# Substitutions in a nanobody directed at a bacterial calcium-binding protein

Target sequence: MPKPKRPALNRAREHRITYEIVVDAYTPEERAIGWHCYLDDKLRFPFNARCISTRKISPLKKGEEVEVVGMAPSDDCMKEMFVIVGFAGRRLGVPLAQLDPVKPDKATREAMEDWRYWQQMGWEF

Starting nanobody (VHH) sequence: EVQLLESGGGEVQPGGSLRLSCAASGFTISDYVVSWYRQAPGKQREWVSTIDTDGITGYAESVKGRFTISRDNAKNTLYLQMSSLRAEDTAVYYCAKLLSSRSSRGRAFFRVDYWGQGTLVTVKP

Here is the predicted structure of the unmutated complex.
């Protein structure tokens, strides 16, 4: 598979990430907590999303639509952000990066795009 | 010895204006990223605005278009011009000197090196 293209620099997203989301985070764990708190606050749960990629740790297939109902516990988000979705009558955690929101409100769209920008830039916590 | 001394807070009517000042000593204000944060009663401290060493400014979405950050290098002072004030702007406002910590794949992370003591802004209901 081709590697994702690094996005163009977005100054407004850079400022939000730098000075709001991960400011004063001294360790990878603190930066992960910063993202978790931001996403938990900003994403308007529940919302519908579509799977845009496959992952070994997730049963979702490309094209599947799911309902996202919340952030996974912060302890499960120390390497990347996970969300809880409804799937096959059960709830499970999947990578947020695996999903694209379907007809989201403005706040949900912005927060999802901020996380995708972080991921596409190749940054780790 | 680094010090940040905020002033200019007070009580205003909705739609009013205030100018906050932060007199810096012990460092040259133009050599560092400096920011305003605020904390409303019962809420977490939140980012308001930043001016970086190149003079590039950024604003939280809730204040964009109403607040202007600036600095006067000759007076070693940071300012926040606030206009069109609303009840939700009521908070203690803090000036902060930021320090970059480390780069991760070309990204600097910032921490608050020093906080000011804060100045209270009250916008009447």
């Amino acid at each position: 598979m081709p590697k994702p293209k690094r996005p163009a620099l977005n100054r407004a997203r850079e400022h939000r990430i730098t000075y709001e989301i991960v400011v004063d985070a001294y360790t990878p764990e603190e930066r992960a907590i910063g993202w978790h708190c931001y996403l938990d606050d900003k994403l308007r749960f529940p919302f519908n999303a579509r799977c845009i990629s496959t992952r070994k740790i997730s049963p979702l297939k490309k094209g599947e639509e799911v309902e996202v109902v919340g952030m996974a516990p912060s302890d499960d988000c120390m390497k990347e952000m996970f969300v809880i979705v409804g799937f096959a009558g059960r709830r499970l955690g999947v990578p947020l990066a695996q999903l694209d929101p379907v007809k989201p409100d403005k706040a949900t769209r912005e927060a999802m795009e901020d996380w995708r920008y972080w991921q596409q830039m190749g940054w780790e916590f | 010895e680094v010090q940040l001394l905020e002033s200019g807070g007070g009580e205003v009517q909705p739609g009013g204006s205030l100018r906050l000042s932060c007199a810096a000593s012990g460092f040259t204000i133009s050599d560092y990223v400096v920011s305003w944060y605020r904390q409303a009663p019962g809420k977490q401290r939140e980012w308001v605005s930043t001016i970086d060493t190149d003079g590039i400014t950024g604003y939280a979405e809730s204040v964009k278009g109403r607040f202007t950050i600036s600095r006067d290098n000759a007076k070693n002072t940071l300012y926040l011009q606030m206009s069109s004030l609303r009840a939700e702007d009521t908070a203690v406002y803090y000036c902060a000197k930021l320090l970059s910590s480390r780069s991760s794949r070309g990204r600097a992370f910032f921490r608050v090196d020093y906080w000011g003591q804060g100045t209270l802004v009250t916008v009447k209901p």

The site on the calcium-binding protein comprised a helix bearing E14, H15, T18 and Y19, the following loop from V22 to Y26, and neighbouring residues including R31, W118, W123 and E124. Numbering is sequential along each chain and follows no antibody scheme. All structures and binding effects were computed rather than measured, and may be mistaken.

## CDR3 and the target's helix and loops

The substitution F109D replaced a CDR3 phenylalanine that rested against target V22, R31 and W118. All told, the variant was predicted to bind far more weakly than the parent sequence, meaning the best design so far. No reliable complex emerged, but a carboxylate probably suited this partly nonpolar patch poorly.

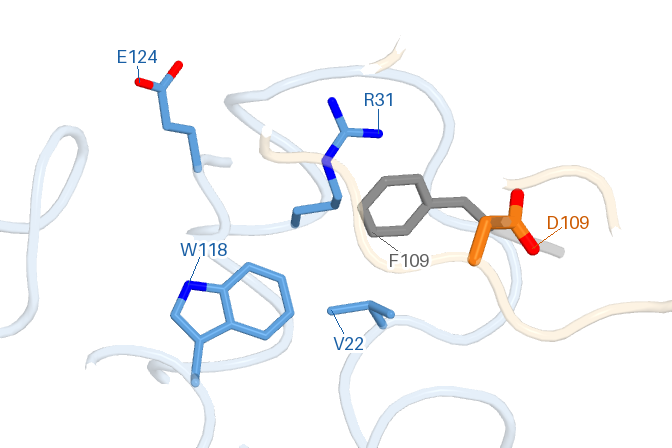
F109D beside target V22, R31, W118 and E124, with the old side chain gray, the new one orange and target residues blue. Dashes in these pictures mark polar contacts in a single prediction; only those that persist from model to model count as bonds in the text.

F110Y and V112I altered two binder residues whose backbones hydrogen-bonded to target D24; F110 also lay against target T18 and Y19. According to the prediction, the pair made the binder far worse at holding the target. The binding mode was uncertain, and either enlarged side chain might have crowded the backbone pairing.

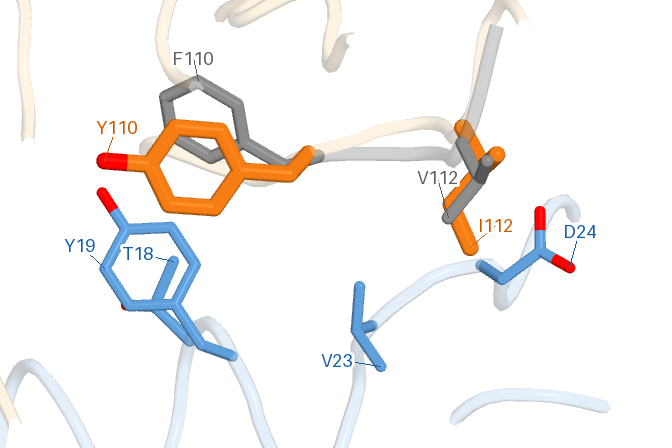
F110Y and V112I overlaid on the parent pose, with target T18, Y19, V23 and D24.

S104K changed a serine that grazed target E124, while R105L removed a salt bridge to that glutamate and a hydrogen bond to the target G122 backbone. The modelled interaction suffered greatly. With no dependable structure, the cause remained unclear.

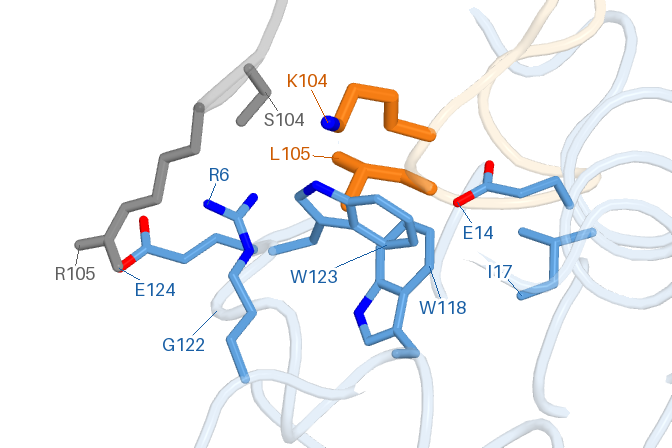
S104K and R105L overlaid on the parent pose, near target G122, W123 and E124.

I56V shortened a CDR2 residue touching target R11, and L98S replaced a CDR3 leucine touching target Y19. Assessed against the target, the variant showed a large loss in predicted affinity. It could not be placed reliably; reduced nonpolar contact was a plausible cause, although neither substitution was isolated.

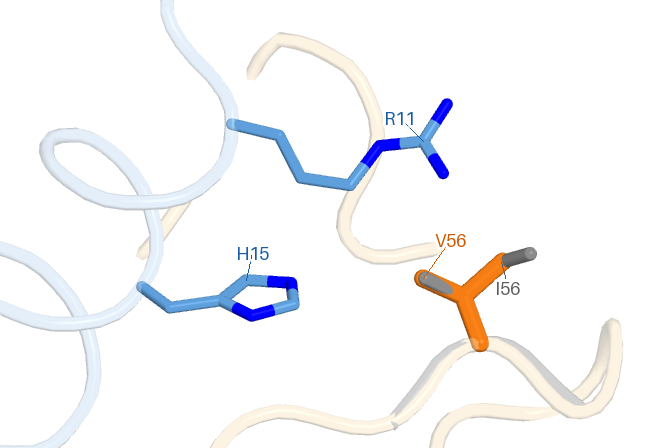
I56V overlaid on the parent pose, with target R11 and H15.

R107V removed an arginine that formed a salt bridge with target E14, hydrogen-bonded to target T18 and lay against target W118 and W123. With this substitution made, the parent sequence was expected to remain the better binder. No clear pose resulted, but valine presumably lacked both the reach and the charge for those contacts.

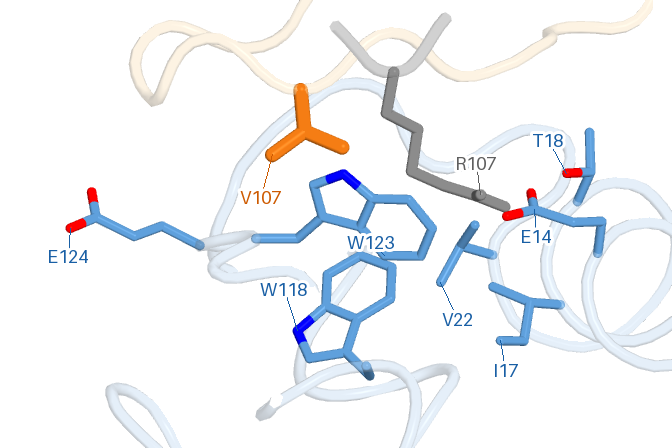
R107V overlaid on the parent pose, near target E14, T18, W118 and W123.

R111N replaced an arginine lying along target D24 and Y26. Overall, the variant was computed to bind much more weakly. Its placement was unresolved, although a short, polar amide may have covered this loop poorly. The starting design remained the parent sequence.

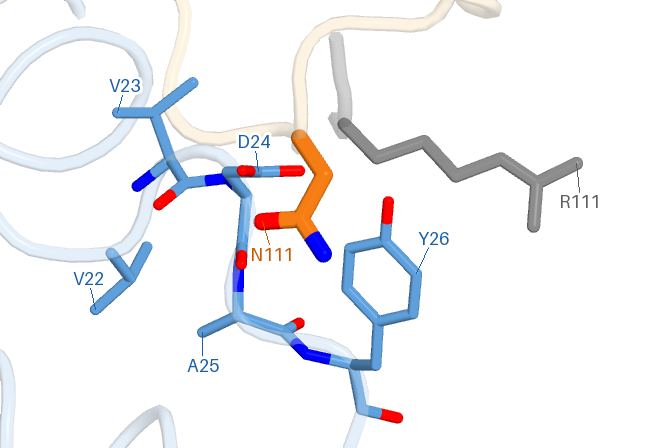
R111N beside the target residues from V22 to Y26.

## CDR2 at the helix and CDR3 beside target Y26

G58F introduced a ring at a CDR2 glycine that scarcely reached target H15. According to the prediction, it made the binder better at holding the target, and it was carried forward. F58 packed against target H15 and Y19, probably covering surface that glycine had left open. Elsewhere, binder V33 lost its packing with target Y19, and binder E61 no longer lay near the like-charged target E110.

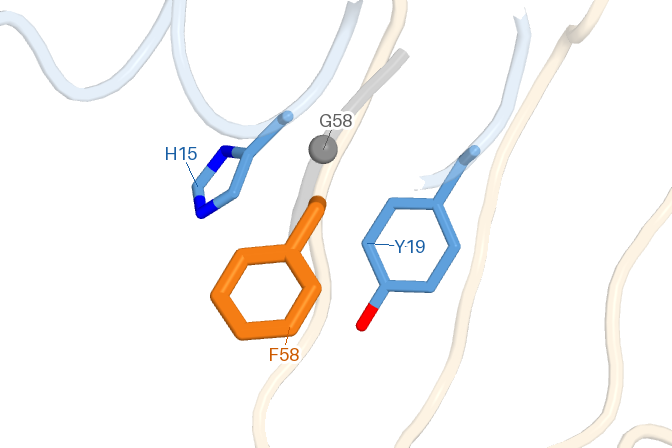
G58F beside target H15 and Y19.

On this new parent sequence, T50Y replaced a CDR2 threonine touching target Y19, and R111Y an arginine now resting on target Y26. The predicted interaction suffered severely. Y50 hydrogen-bonded to target H15 and packed against it and Y19, Y111 covered target D24, A25 and Y26, and binder K43 gained a salt bridge with target D41. However, binder F58 lost its contact with target Y19, suggesting that the new ring at position 50 competed for its space.

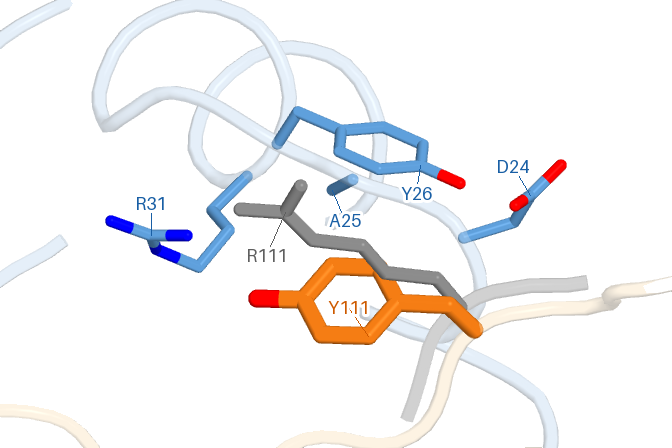
R111Y beside target D24, A25, Y26 and R31.

T50W and F58N changed two binder residues adjoining target Y19, the latter also touching target H15. Evaluated against the target, the variant showed a steep fall in computed affinity. No trustworthy pose was obtained; crowding at position 50, loss of the ring at 58, or both could have been responsible.

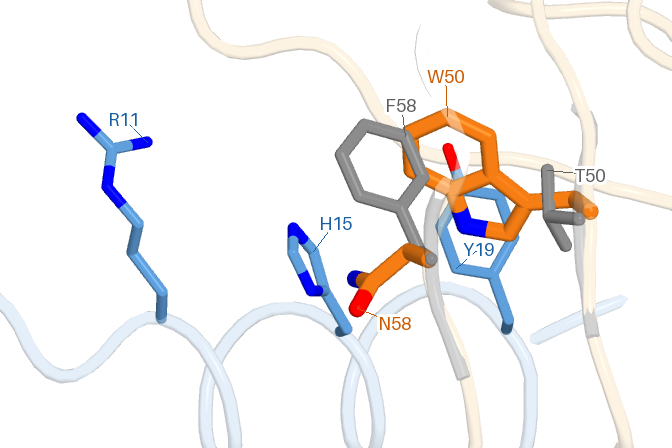
T50W and F58N overlaid on the parent pose, with target R11, H15 and Y19.

T50F changed only the threonine beside target Y19. Were it adopted, the parent sequence would be by far the better predicted binder. Although the complex was unresolved, this single substitution agreed with the tyrosine and tryptophan variants in suggesting too little room for a ring.

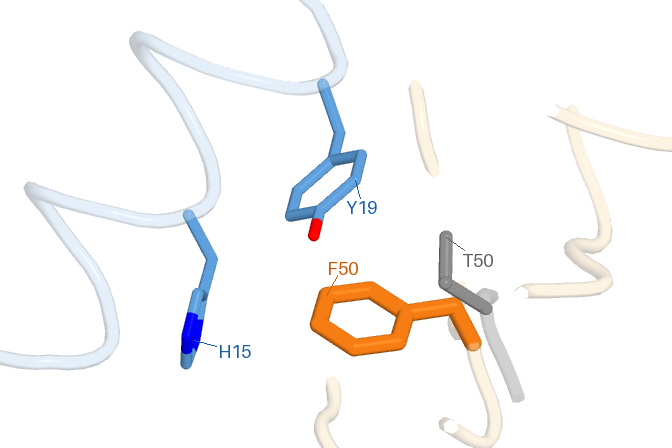
T50F beside target H15 and Y19.

R111M exchanged the arginine on target Y26 for a long, neutral side chain. All told, the variant was predicted to bind about as strongly as the parent sequence, which was retained. M111 lay against target D24, A25 and Y26, implying that packing mattered more here than positive charge.

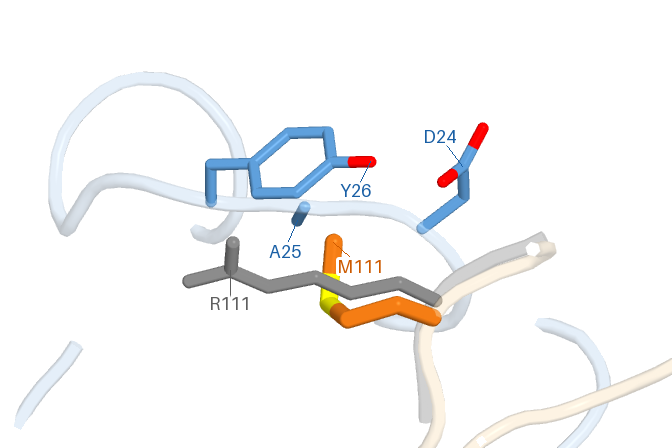
R111M beside target D24, A25 and Y26.

F109L replaced the ring against target V22, R31 and W118, and R111H the arginine against target Y26. In the prediction, the pair improved the binder's hold, and both entered the parent sequence. L109 kept only the contact with target R31, while H111 touched target D24 and Y26. These contacts did not readily explain the gain, and neither substitution could be credited alone.

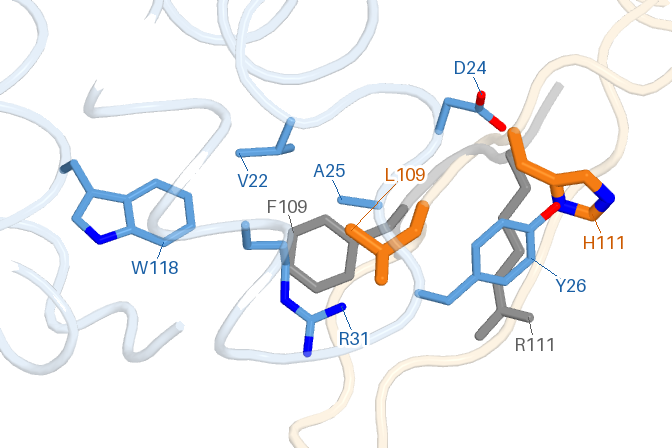
F109L and R111H near target V22, D24, Y26, R31 and W118.

## The target's C-terminal region and the surroundings of Y19

R105L, now made alone, removed the binder arginine's packing and salt bridge with target E124. The modelled interaction suffered badly. No reliable structure showed why, but a bulky hydrophobic residue may have been ill suited beside the target's acidic end.

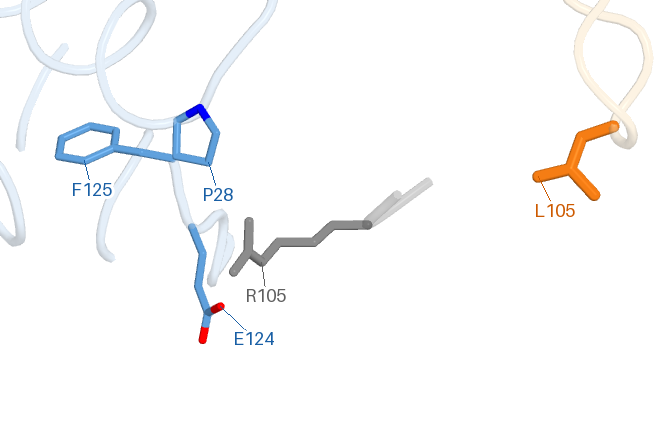
R105L overlaid on the parent pose, with target P28, E124 and F125.

V33H changed a CDR1 valine marginally touching target Y19, and R105I replaced the arginine paired with target E124. Set against the target, the variant showed a large drop in expected affinity. Its pose was uncertain. Isoleucine may have shared leucine's difficulty, although the histidine could also have contributed.

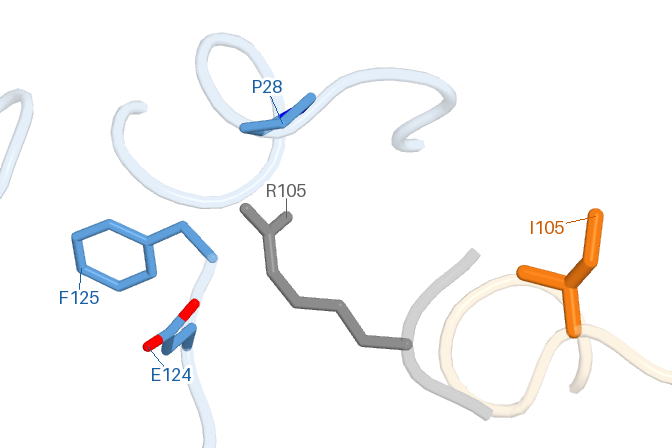
R105I overlaid on the parent pose, with target P28, E124 and F125.

T50W enlarged the threonine on target Y19, while R107L replaced the arginine engaging target E14, T18, W118 and W123. With both in place, the parent sequence was predicted to remain much the stronger binder. No convincing complex formed, but the result echoed earlier losses with rings at position 50 and valine at 107.

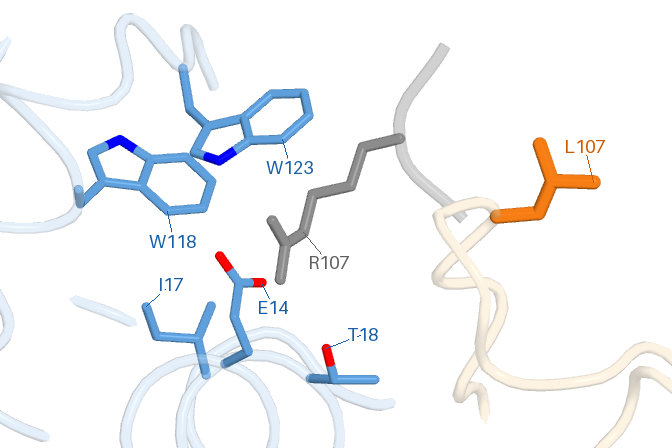
R107L overlaid on the parent pose, near target E14, T18, W118 and W123.

F110Y added a hydroxyl to the ring on target T18 and Y19, and H111R restored arginine where histidine touched target D24 and Y26. On balance, the variant was computed to bind more weakly. Y110 preserved the packing and the backbone hydrogen bond to target D24, whereas R111 touched only target Y26. Binder E46 gained a salt bridge with target K42, and binder R107 a contact with target I17. Either the hydroxyl or the loss of histidine might have outweighed these additions.

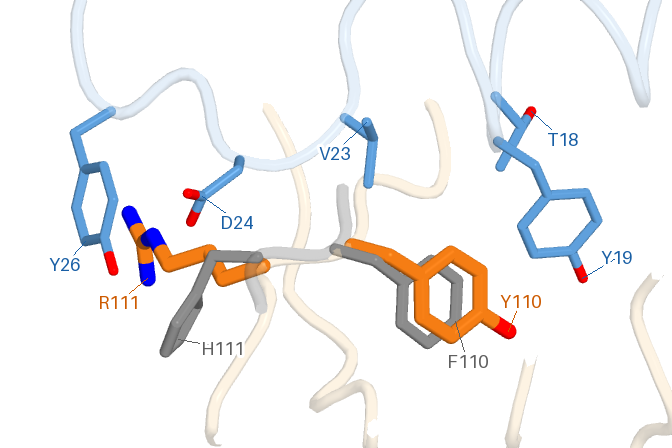
F110Y and H111R near target T18, Y19, D24 and Y26.

R105S placed a small polar residue where arginine paired with target E124. According to the prediction, it strengthened the binder's hold, and it was kept. S105 only brushed target W123 and E124, and binder framework residue Q44 gained a contact with target D41. The salt bridge thus appeared dispensable, and the losses with leucine and isoleucine more likely reflected their hydrophobic bulk. The local contacts did not explain the gain itself.

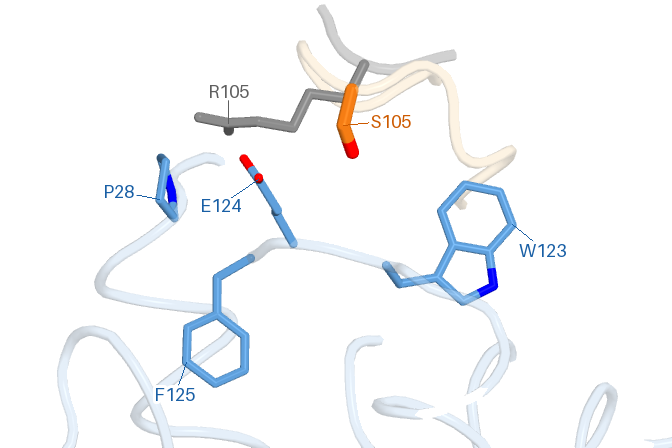
R105S beside target P28, W123, E124 and F125.

## The whole interface

The best design overall carried G58F, R105S, F109L and R111H. It was predicted to bind far better than the starting design, with moderate confidence in its modelled interface.

Final sequence: EVQLLESGGGEVQPGGSLRLSCAASGFTISDYVVSWYRQAPGKQREWVSTIDTDGITFYAESVKGRFTISRDNAKNTLYLQMSSLRAEDTAVYYCAKLLSSRSSSGRALFHVDYWGQGTLVTVKP

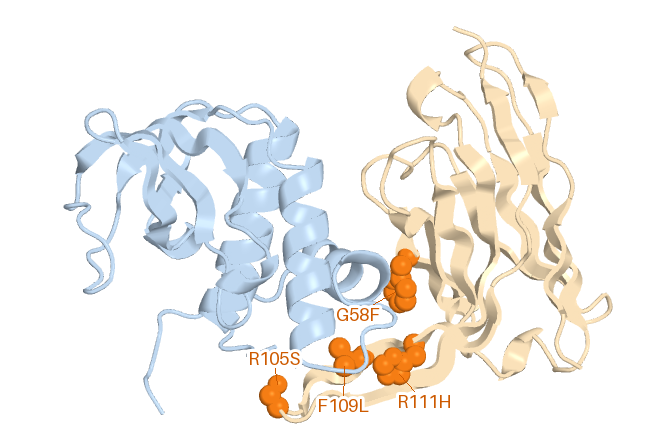
The final complex, with the target pale blue, the binder pale orange and side chains that differ from the start as orange spheres.

The predictions favored a binder that surrounded target Y19 with Y37, W47, T50, F58, L98 and F110, combining a compact side chain at position 50 with an aromatic ring at 58. They also favored keeping R107, whose charge and length reached target E14, T18, W118 and W123, and the backbone hydrogen bonds from F110 and V112 to target D24. Binder position 109 suited a nonpolar residue and 111 one able to pack against target Y26, with leucine and histidine the best pair examined. At binder position 105, small, polar serine was preferred.

The predictions argued against rings at binder position 50, bulky aliphatic residues at 105, aliphatic replacements for R107, aspartate at 109 and asparagine at 111. Tyrosine at 110 and serine at 98 also accompanied predicted losses, but only alongside other substitutions, so the case against them was less certain.